The starting design is a 75-residue minibinder that lays its third strand alongside a strand of the target, a nucleotide-binding universal stress protein of the UspA family from Paenibacillus. No binding measurements enter this account; every structure and effect is predicted.

Target: MMSNKILAVIDSTSLSQQAIEIAFQVAQKKRTALDIVFCEHHHRSIFNFGFTMIASLSYSGYVPIDQYAAEDLLVIQAEDQDKLNQLQRDAVLAGIDASIFRVEGSPSPVIAELTEQYSYKLIVIGDRRVQRNRKRLFKHVRRKMEQSPRCPILIMQ

Starting design: GLPEVRRRVRIVEAIMNELGVDMRATATPEGITAYLRQKGRLPSIILFSPVEAQVEFFSLFYPEVRREYERRAGL

In silico complex, binder last:
Amino acid sequence: MMSNKILAVIDSTSLSQQAIEIAFQVAQKKRTALDIVFCEHHHRSIFNFGFTMIASLSYSGYVPIDQYAAEDLLVIQAEDQDKLNQLQRDAVLAGIDASIFRVEGSPSPVIAELTEQYSYKLIVIGDRRVQRNRKRLFKHVRRKMEQSPRCPILIMQ
Amino acid sequence: GLPEVRRRVRIVEAIMNELGVDMRATATPEGITAYLRQKGRLPSIILFSPVEAQVEFFSLFYPEVRREYERRAGL
Repeated sequence: MMSNKILAVIDSTSLSQQAIEIAFQVAQKKRTALDIVFCEHHHRSIFNFGFTMIASLSYSGYVPIDQYAAEDLLVIQAEDQDKLNQLQRDAVLAGIDASIFRVEGSPSPVIAELTEQYSYKLIVIGDRRVQRNRKRLFKHVRRKMEQSPRCPILIMQ
Repeated sequence: GLPEVRRRVRIVEAIMNELGVDMRATATPEGITAYLRQKGRLPSIILFSPVEAQVEFFSLFYPEVRREYERRAGL
């Protein structure tokens, strides 16, 4: 049985902190579960080269000509994971049933897919790509918002 | 209709501003857009479909909003 949850969509920018603060407050007040989705944004050329390396992160193979770029990506991913691990600990301390997901890609299509699968009672977005292009978000969710009117969408600025 | 929705949105706007929350909201046939300004932060944008969702949301943070809204709206 799907319960009405709260969705927080975040990136690695400072907008994420604002979104998390609101999401935690509402999850506590309504005593509801919280899905947190971290939308990763990778440079395509580095990601294509590093895709094999990322898919094999448990092995210690040598990274060829773009070793600096691959090492920077791995450091960034580790720093992001540390932040997500801390966020999970914060949720536990706050008594919030939180599930944290890392997703590759653009936030607007991800939000559209999730809202087709779940009935969220609030969507909070702390993602600079959405902040800079709200029109794209509206394109993806317009029909769903008309059919499911009791779900506010909060966009951090 | 839309004129009644606009009236109710302005009631919520007035209540929030009286509580010290710098909020403005507009209503169209597609829904309600609220713009909030908090001290030291950029304004946030919130999309609501019916005004009742707006009242529910703000009442989570300011419980008096529902009472004042119902009183002023004649509900």

The binder's I45 and L47 make backbone hydrogen bonds with the target's I155 and I153. A loop passes the target's P149, and the binder's second helix then sets F57, L60 and F61 against a patch formed by L122, V26, K29 and K30. Edits are always to the binder, and the residues it touches are the target's. Each variant is compared with the reference, the best design so far.

We begin with R41H and P43S on the third strand, where R41 grazes Q18 and E21, and P43 grazes Q157. Predicted engagement of the target wanes. The variant has no reliable placement, and such faint original contacts do not explain why.

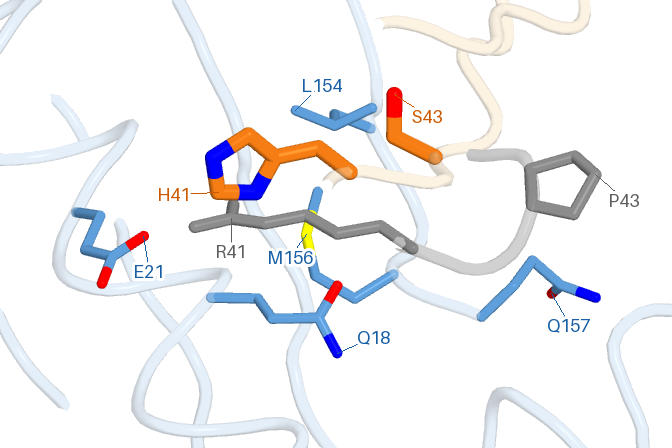
R41H and P43S, overlaid on the earlier pose near target Q18, E21 and Q157, with old side chains gray, new ones orange and target residues blue. Here and below, any dashes link polar atoms that lie close in one sampled model; the text goes by what most predictions agree on, which may be fewer bonds.

Next come E30D and P50D, both in loops. E30 has no steady contact, while P50 rests on P149. This variant is expected to surpass the reference by a wide margin, and replaces it. D30 just reaches R142 and D50 just reaches R150, while I45 gains F138, and R41 and the P43 backbone gain hydrogen bonds to Q18 and Q157. Acids near arginines plausibly help, though neither edit can be credited alone.

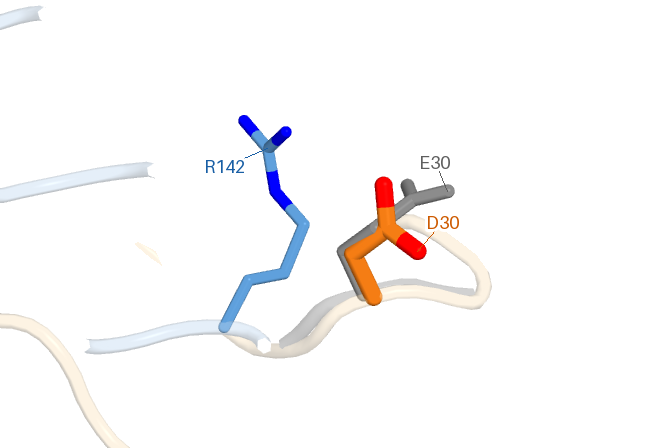
E30D beside target R142.

On the second helix, E56Q and L60F alter a glutamate salt-bridged to K30 and a leucine lying against V26, K29 and K30. The variant is predicted to bind far worse. Q56 only brushes R150, and F60 keeps the leucine's neighbours but loses its backbone hydrogen bond to K29. The I45 contact with F138 and the F61 contact with Q25 also go. Lost charge, added bulk or both could be responsible.

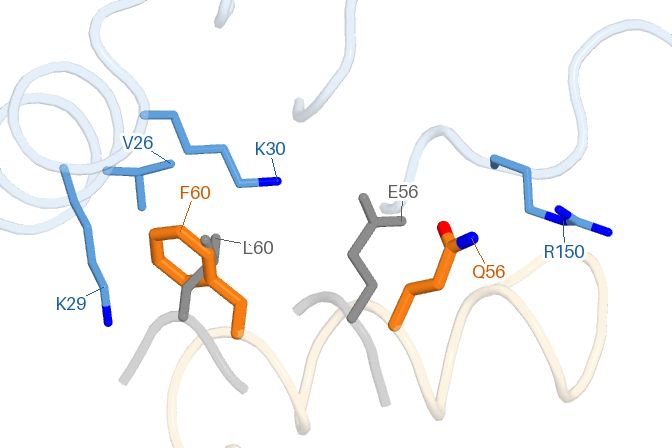
E56Q and L60F with target V26, K29, K30 and R150.

L47E changes a residue in the paired strand whose side chain sits among F138, V141 and M145. According to the prediction, this makes the binder much worse at holding the target. No convincing pose emerges, probably because burying a carboxylate in that greasy pocket means stripping its water with little in return.

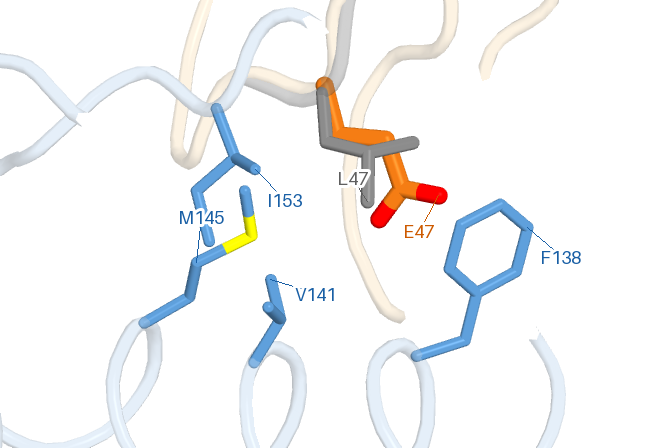
L47E, overlaid on the earlier pose, with target F138, V141, M145 and I153.

S44I replaces a serine that only skims the target strand from L154 to Q157. Interaction is predicted to be favoured, and this becomes the reference. I44 nestles against L154 and M156, and F57 also gains L154, although the hydrogen bonds from R41 and P43 disappear. Isoleucine suits a strand and covers nonpolar surface that serine cannot, which likely outweighs those losses.

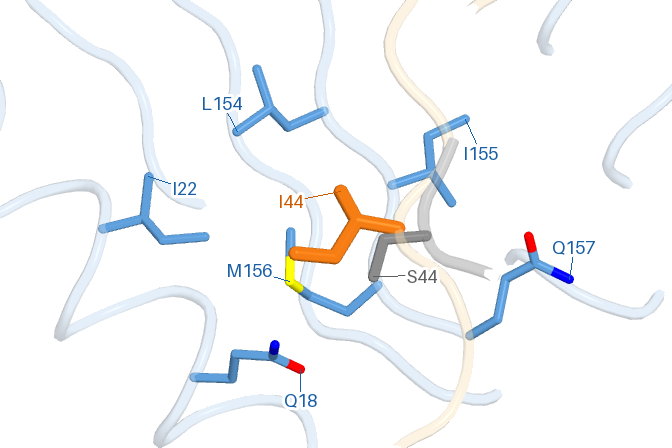
S44I beside the target strand from L154 to Q157.

D50R reverses the charge of an aspartate that now lies against R150 and forms a salt bridge with it. The computed result is far worse than the reference. R50 settles on P149 instead, and the binder's E52 also loses R150; a regained hydrogen bond from the P43 backbone to Q157 does not compensate. The natural inference is that R150 prefers an acidic neighbour to another cation.

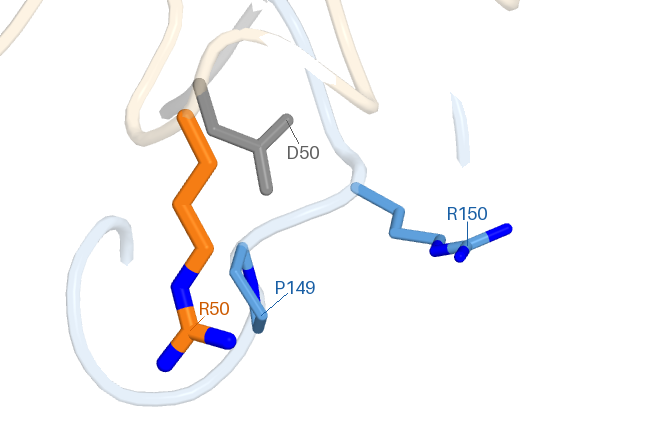
D50R with target P149 and R150.

L47M and F61Y arrive together, with L47 touching F138 and I153, and F61 touching Q25, V26 and K29. Modelled engagement is essentially unchanged, so the reference stays. M47 keeps the strand pairing and also reaches R134, while Y61 adds a hydrogen bond to Q25. Elsewhere S49 gains R142 and F57 loses P152. Both replacements seem to preserve what matters, a nonpolar chain at 47 and a ring at 61.

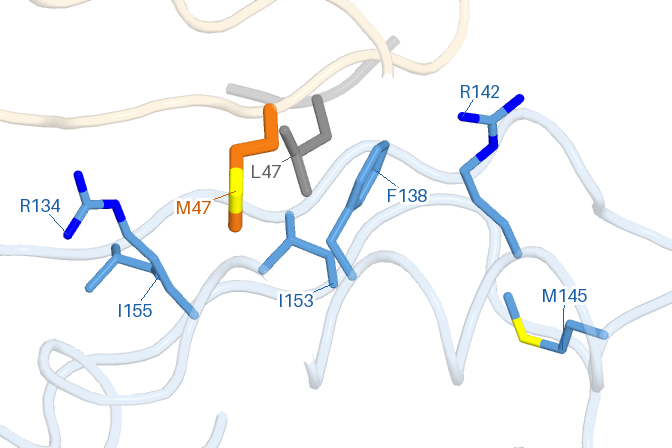
L47M with target R134, F138, M145 and I153.

G31A and D50T change a second-strand glycine with no steady contact and the aspartate paired with R150. The variant is expected to fall far short of the reference. Its placement is uncertain. Threonine cannot form the salt bridge, which echoes D50R, but a contribution from A31 cannot be excluded.

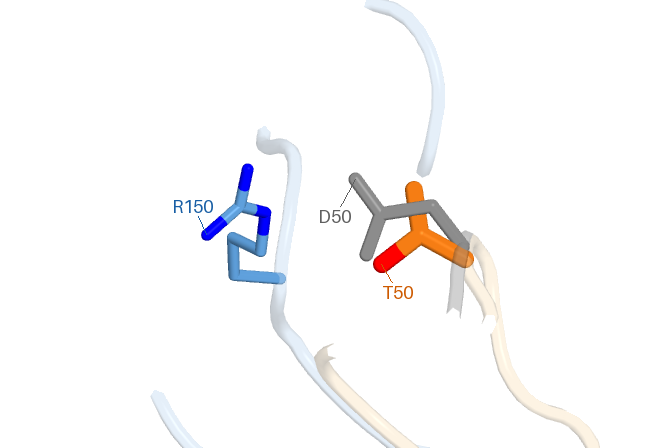
D50T, overlaid on the earlier pose, beside target R150.

L42M and F57H replace a leucine resting on Q157 and a phenylalanine set among L122, P152 and L154. This variant binds much worse in the prediction. M42 keeps Q157 and the P43 backbone regains its hydrogen bond there, but H57 holds only P152 and L154. I suspect the smaller, more polar ring fills this hydrophobic site poorly, though the edits are not separated.

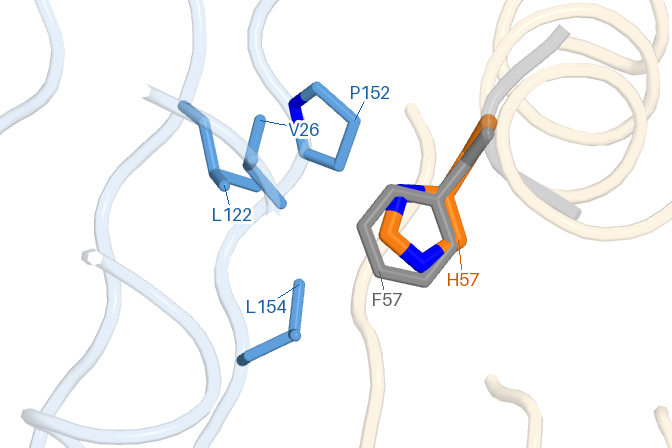
F57H with target V26, L122, P152 and L154.

Next are G31M and P43K. G31 still has no steady partner, and P43 leans on Q157. The pair is predicted to make the binder better at holding the target, and is carried forward. K43 makes a backbone-to-backbone hydrogen bond with Q157, and L47 gains M145 while F61 loses Q25. Replacing proline frees a backbone NH, which may extend the strand pairing. M31 has no steady contact, but could act through the binder's fold.

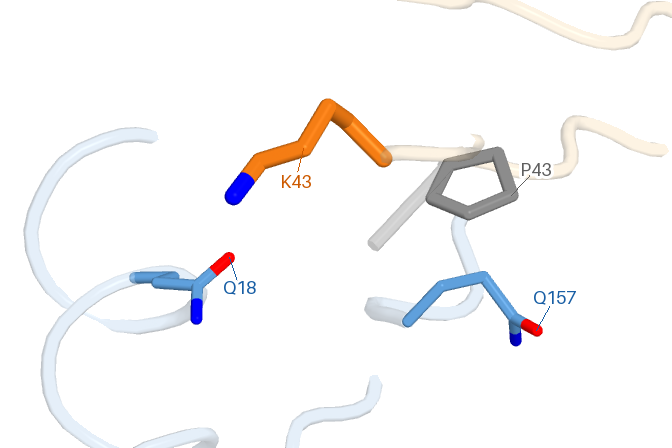
P43K with target Q18 and Q157.

E56R puts a positive charge where the glutamate now only grazes R150. Interaction is predicted to be strongly disfavoured. No dependable pose is found. So faint a contact hardly accounts for that, but repulsion from the target's nearby K30 and R150 might.

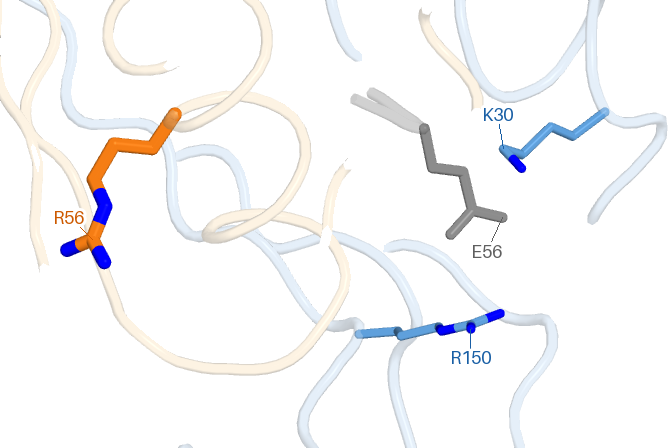
E56R, overlaid on the earlier pose, with target K30 and R150.

S49D and L60V change a serine hydrogen-bonded to the backbone of P149 and the leucine covering V26, K29 and K30. The computed outcome is far worse than the reference. The complex is poorly defined. Aspartate cannot donate a hydrogen bond as the serine hydroxyl can, and valine is shorter and less suited to a helix than leucine, so either could be at fault.

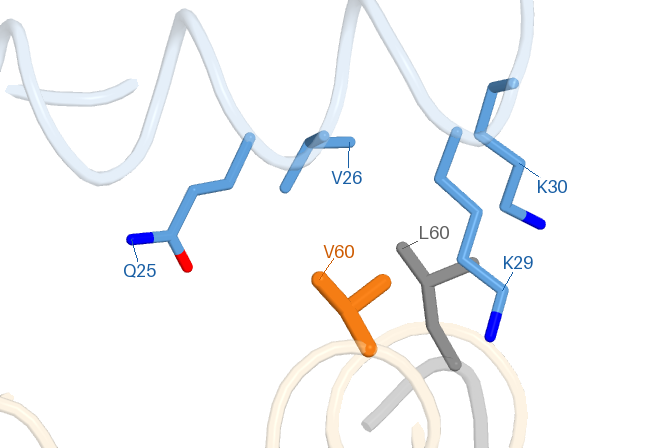
L60V with target Q25, V26, K29 and K30.

F61K exchanges the ring lying on V26 and K29 for a flexible cation. Predicted engagement drops sharply. The variant finds no trustworthy position. Lysine presumably gives up the broad nonpolar face that phenylalanine and tyrosine share, while bringing like charge close to K29.

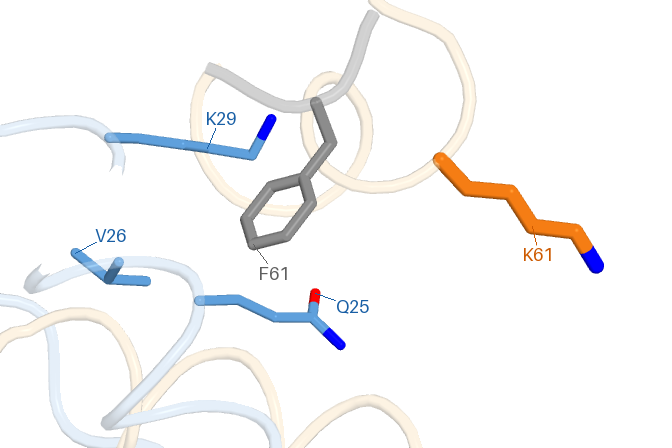
F61K, overlaid on the earlier pose, with target Q25, V26 and K29.

L42F and L60E alter the leucine on Q157 and the leucine on V26, K29 and K30. The variant is expected to fall short of the reference. F42 has no steady contact, and L47 loses M145. E60 forms a salt bridge with K30 and a backbone hydrogen bond to K29, but leaves V26. The new ion pair apparently fails to repay the packing lost across the variant.

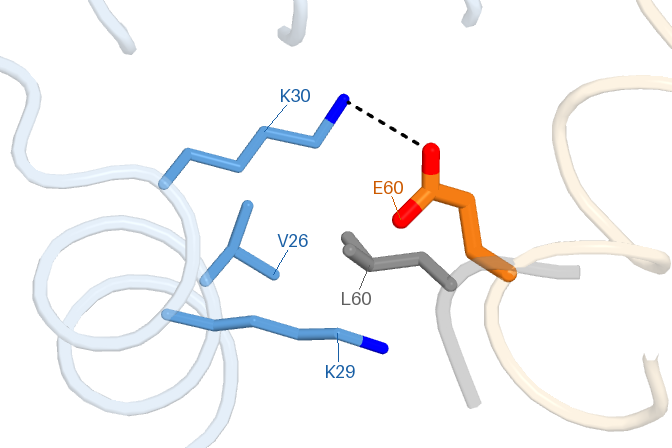
L60E with target V26, K29 and K30.

K43L replaces the lysine whose backbone pairs with Q157. The variant is predicted to bind about as well, and the reference stays. L43 makes the same hydrogen bond, suggesting that the backbone matters more here than the positive charge.

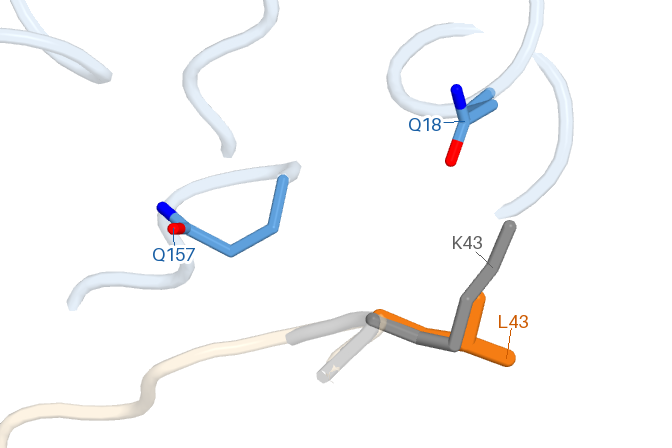
K43L with target Q18 and Q157.

K43H and L60V revisit that lysine paired with Q157 and the leucine over V26, K29 and K30. According to the prediction, the binder becomes far worse at holding the target. No pose can be trusted. Since position 43 tolerates leucine, and both variants carrying L60V fare badly, valine is the likelier cause, though it is never tested alone.

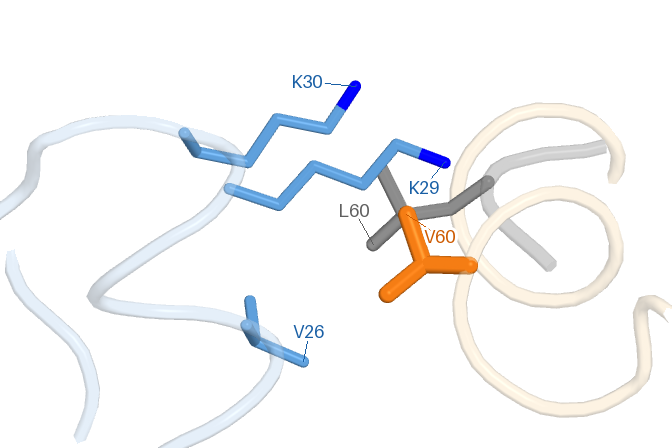
L60V alongside target V26, K29 and K30.

The best design overall is the G31M and P43K variant, which also carries E30D, P50D and S44I. It is predicted to bind far better than the start, with a confidently modelled interface.

Final design: GLPEVRRRVRIVEAIMNELGVDMRATATPDMITAYLRQKGRLKIIILFSDVEAQVEFFSLFYPEVRREYERRAGL

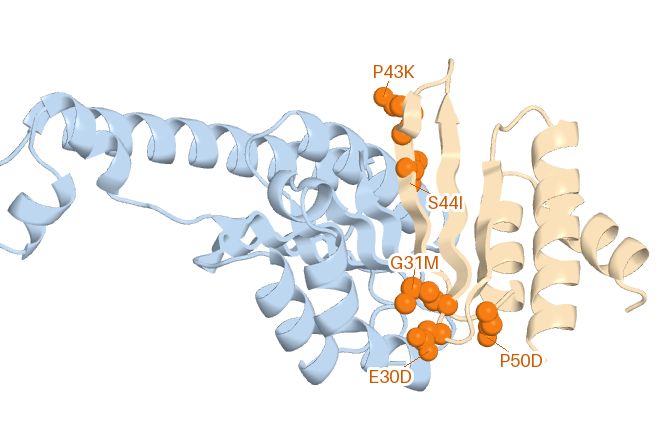
The final complex, with the target pale blue, the binder pale orange and side chains that differ from the start as orange spheres.

Against this target, the predictions favour a binder strand paired through the backbones of positions 43, 45 and 47 with the target's Q157, I155 and I153. Position 43 accepts lysine or leucine. The strand's nonpolar side chains appear to carry much of the interface: isoleucine at 44 for L154 and M156, and leucine, or perhaps methionine, at 47 for F138. On the binder's helix, the favoured residues are phenylalanine at 57 for L122, P152 and L154, leucine at 60 for V26, and an aromatic ring at 61 for V26 and K29.

Around that core, the predictions favour keeping the binder's S49 by the target's P149, and acids at 30, 50 and 56. In the final model the binder's D30 forms a salt bridge with R142, despite the target's nearby E146. D50 and E56 make no firm contact there, so their value may lie in complementing a positively charged surface. The clearest things to avoid are an acid at 47 and positive charge at 50, 56 or 61. Histidine at 57 and valine, phenylalanine or glutamate at 60 also look unfavourable, although that evidence comes only from paired edits.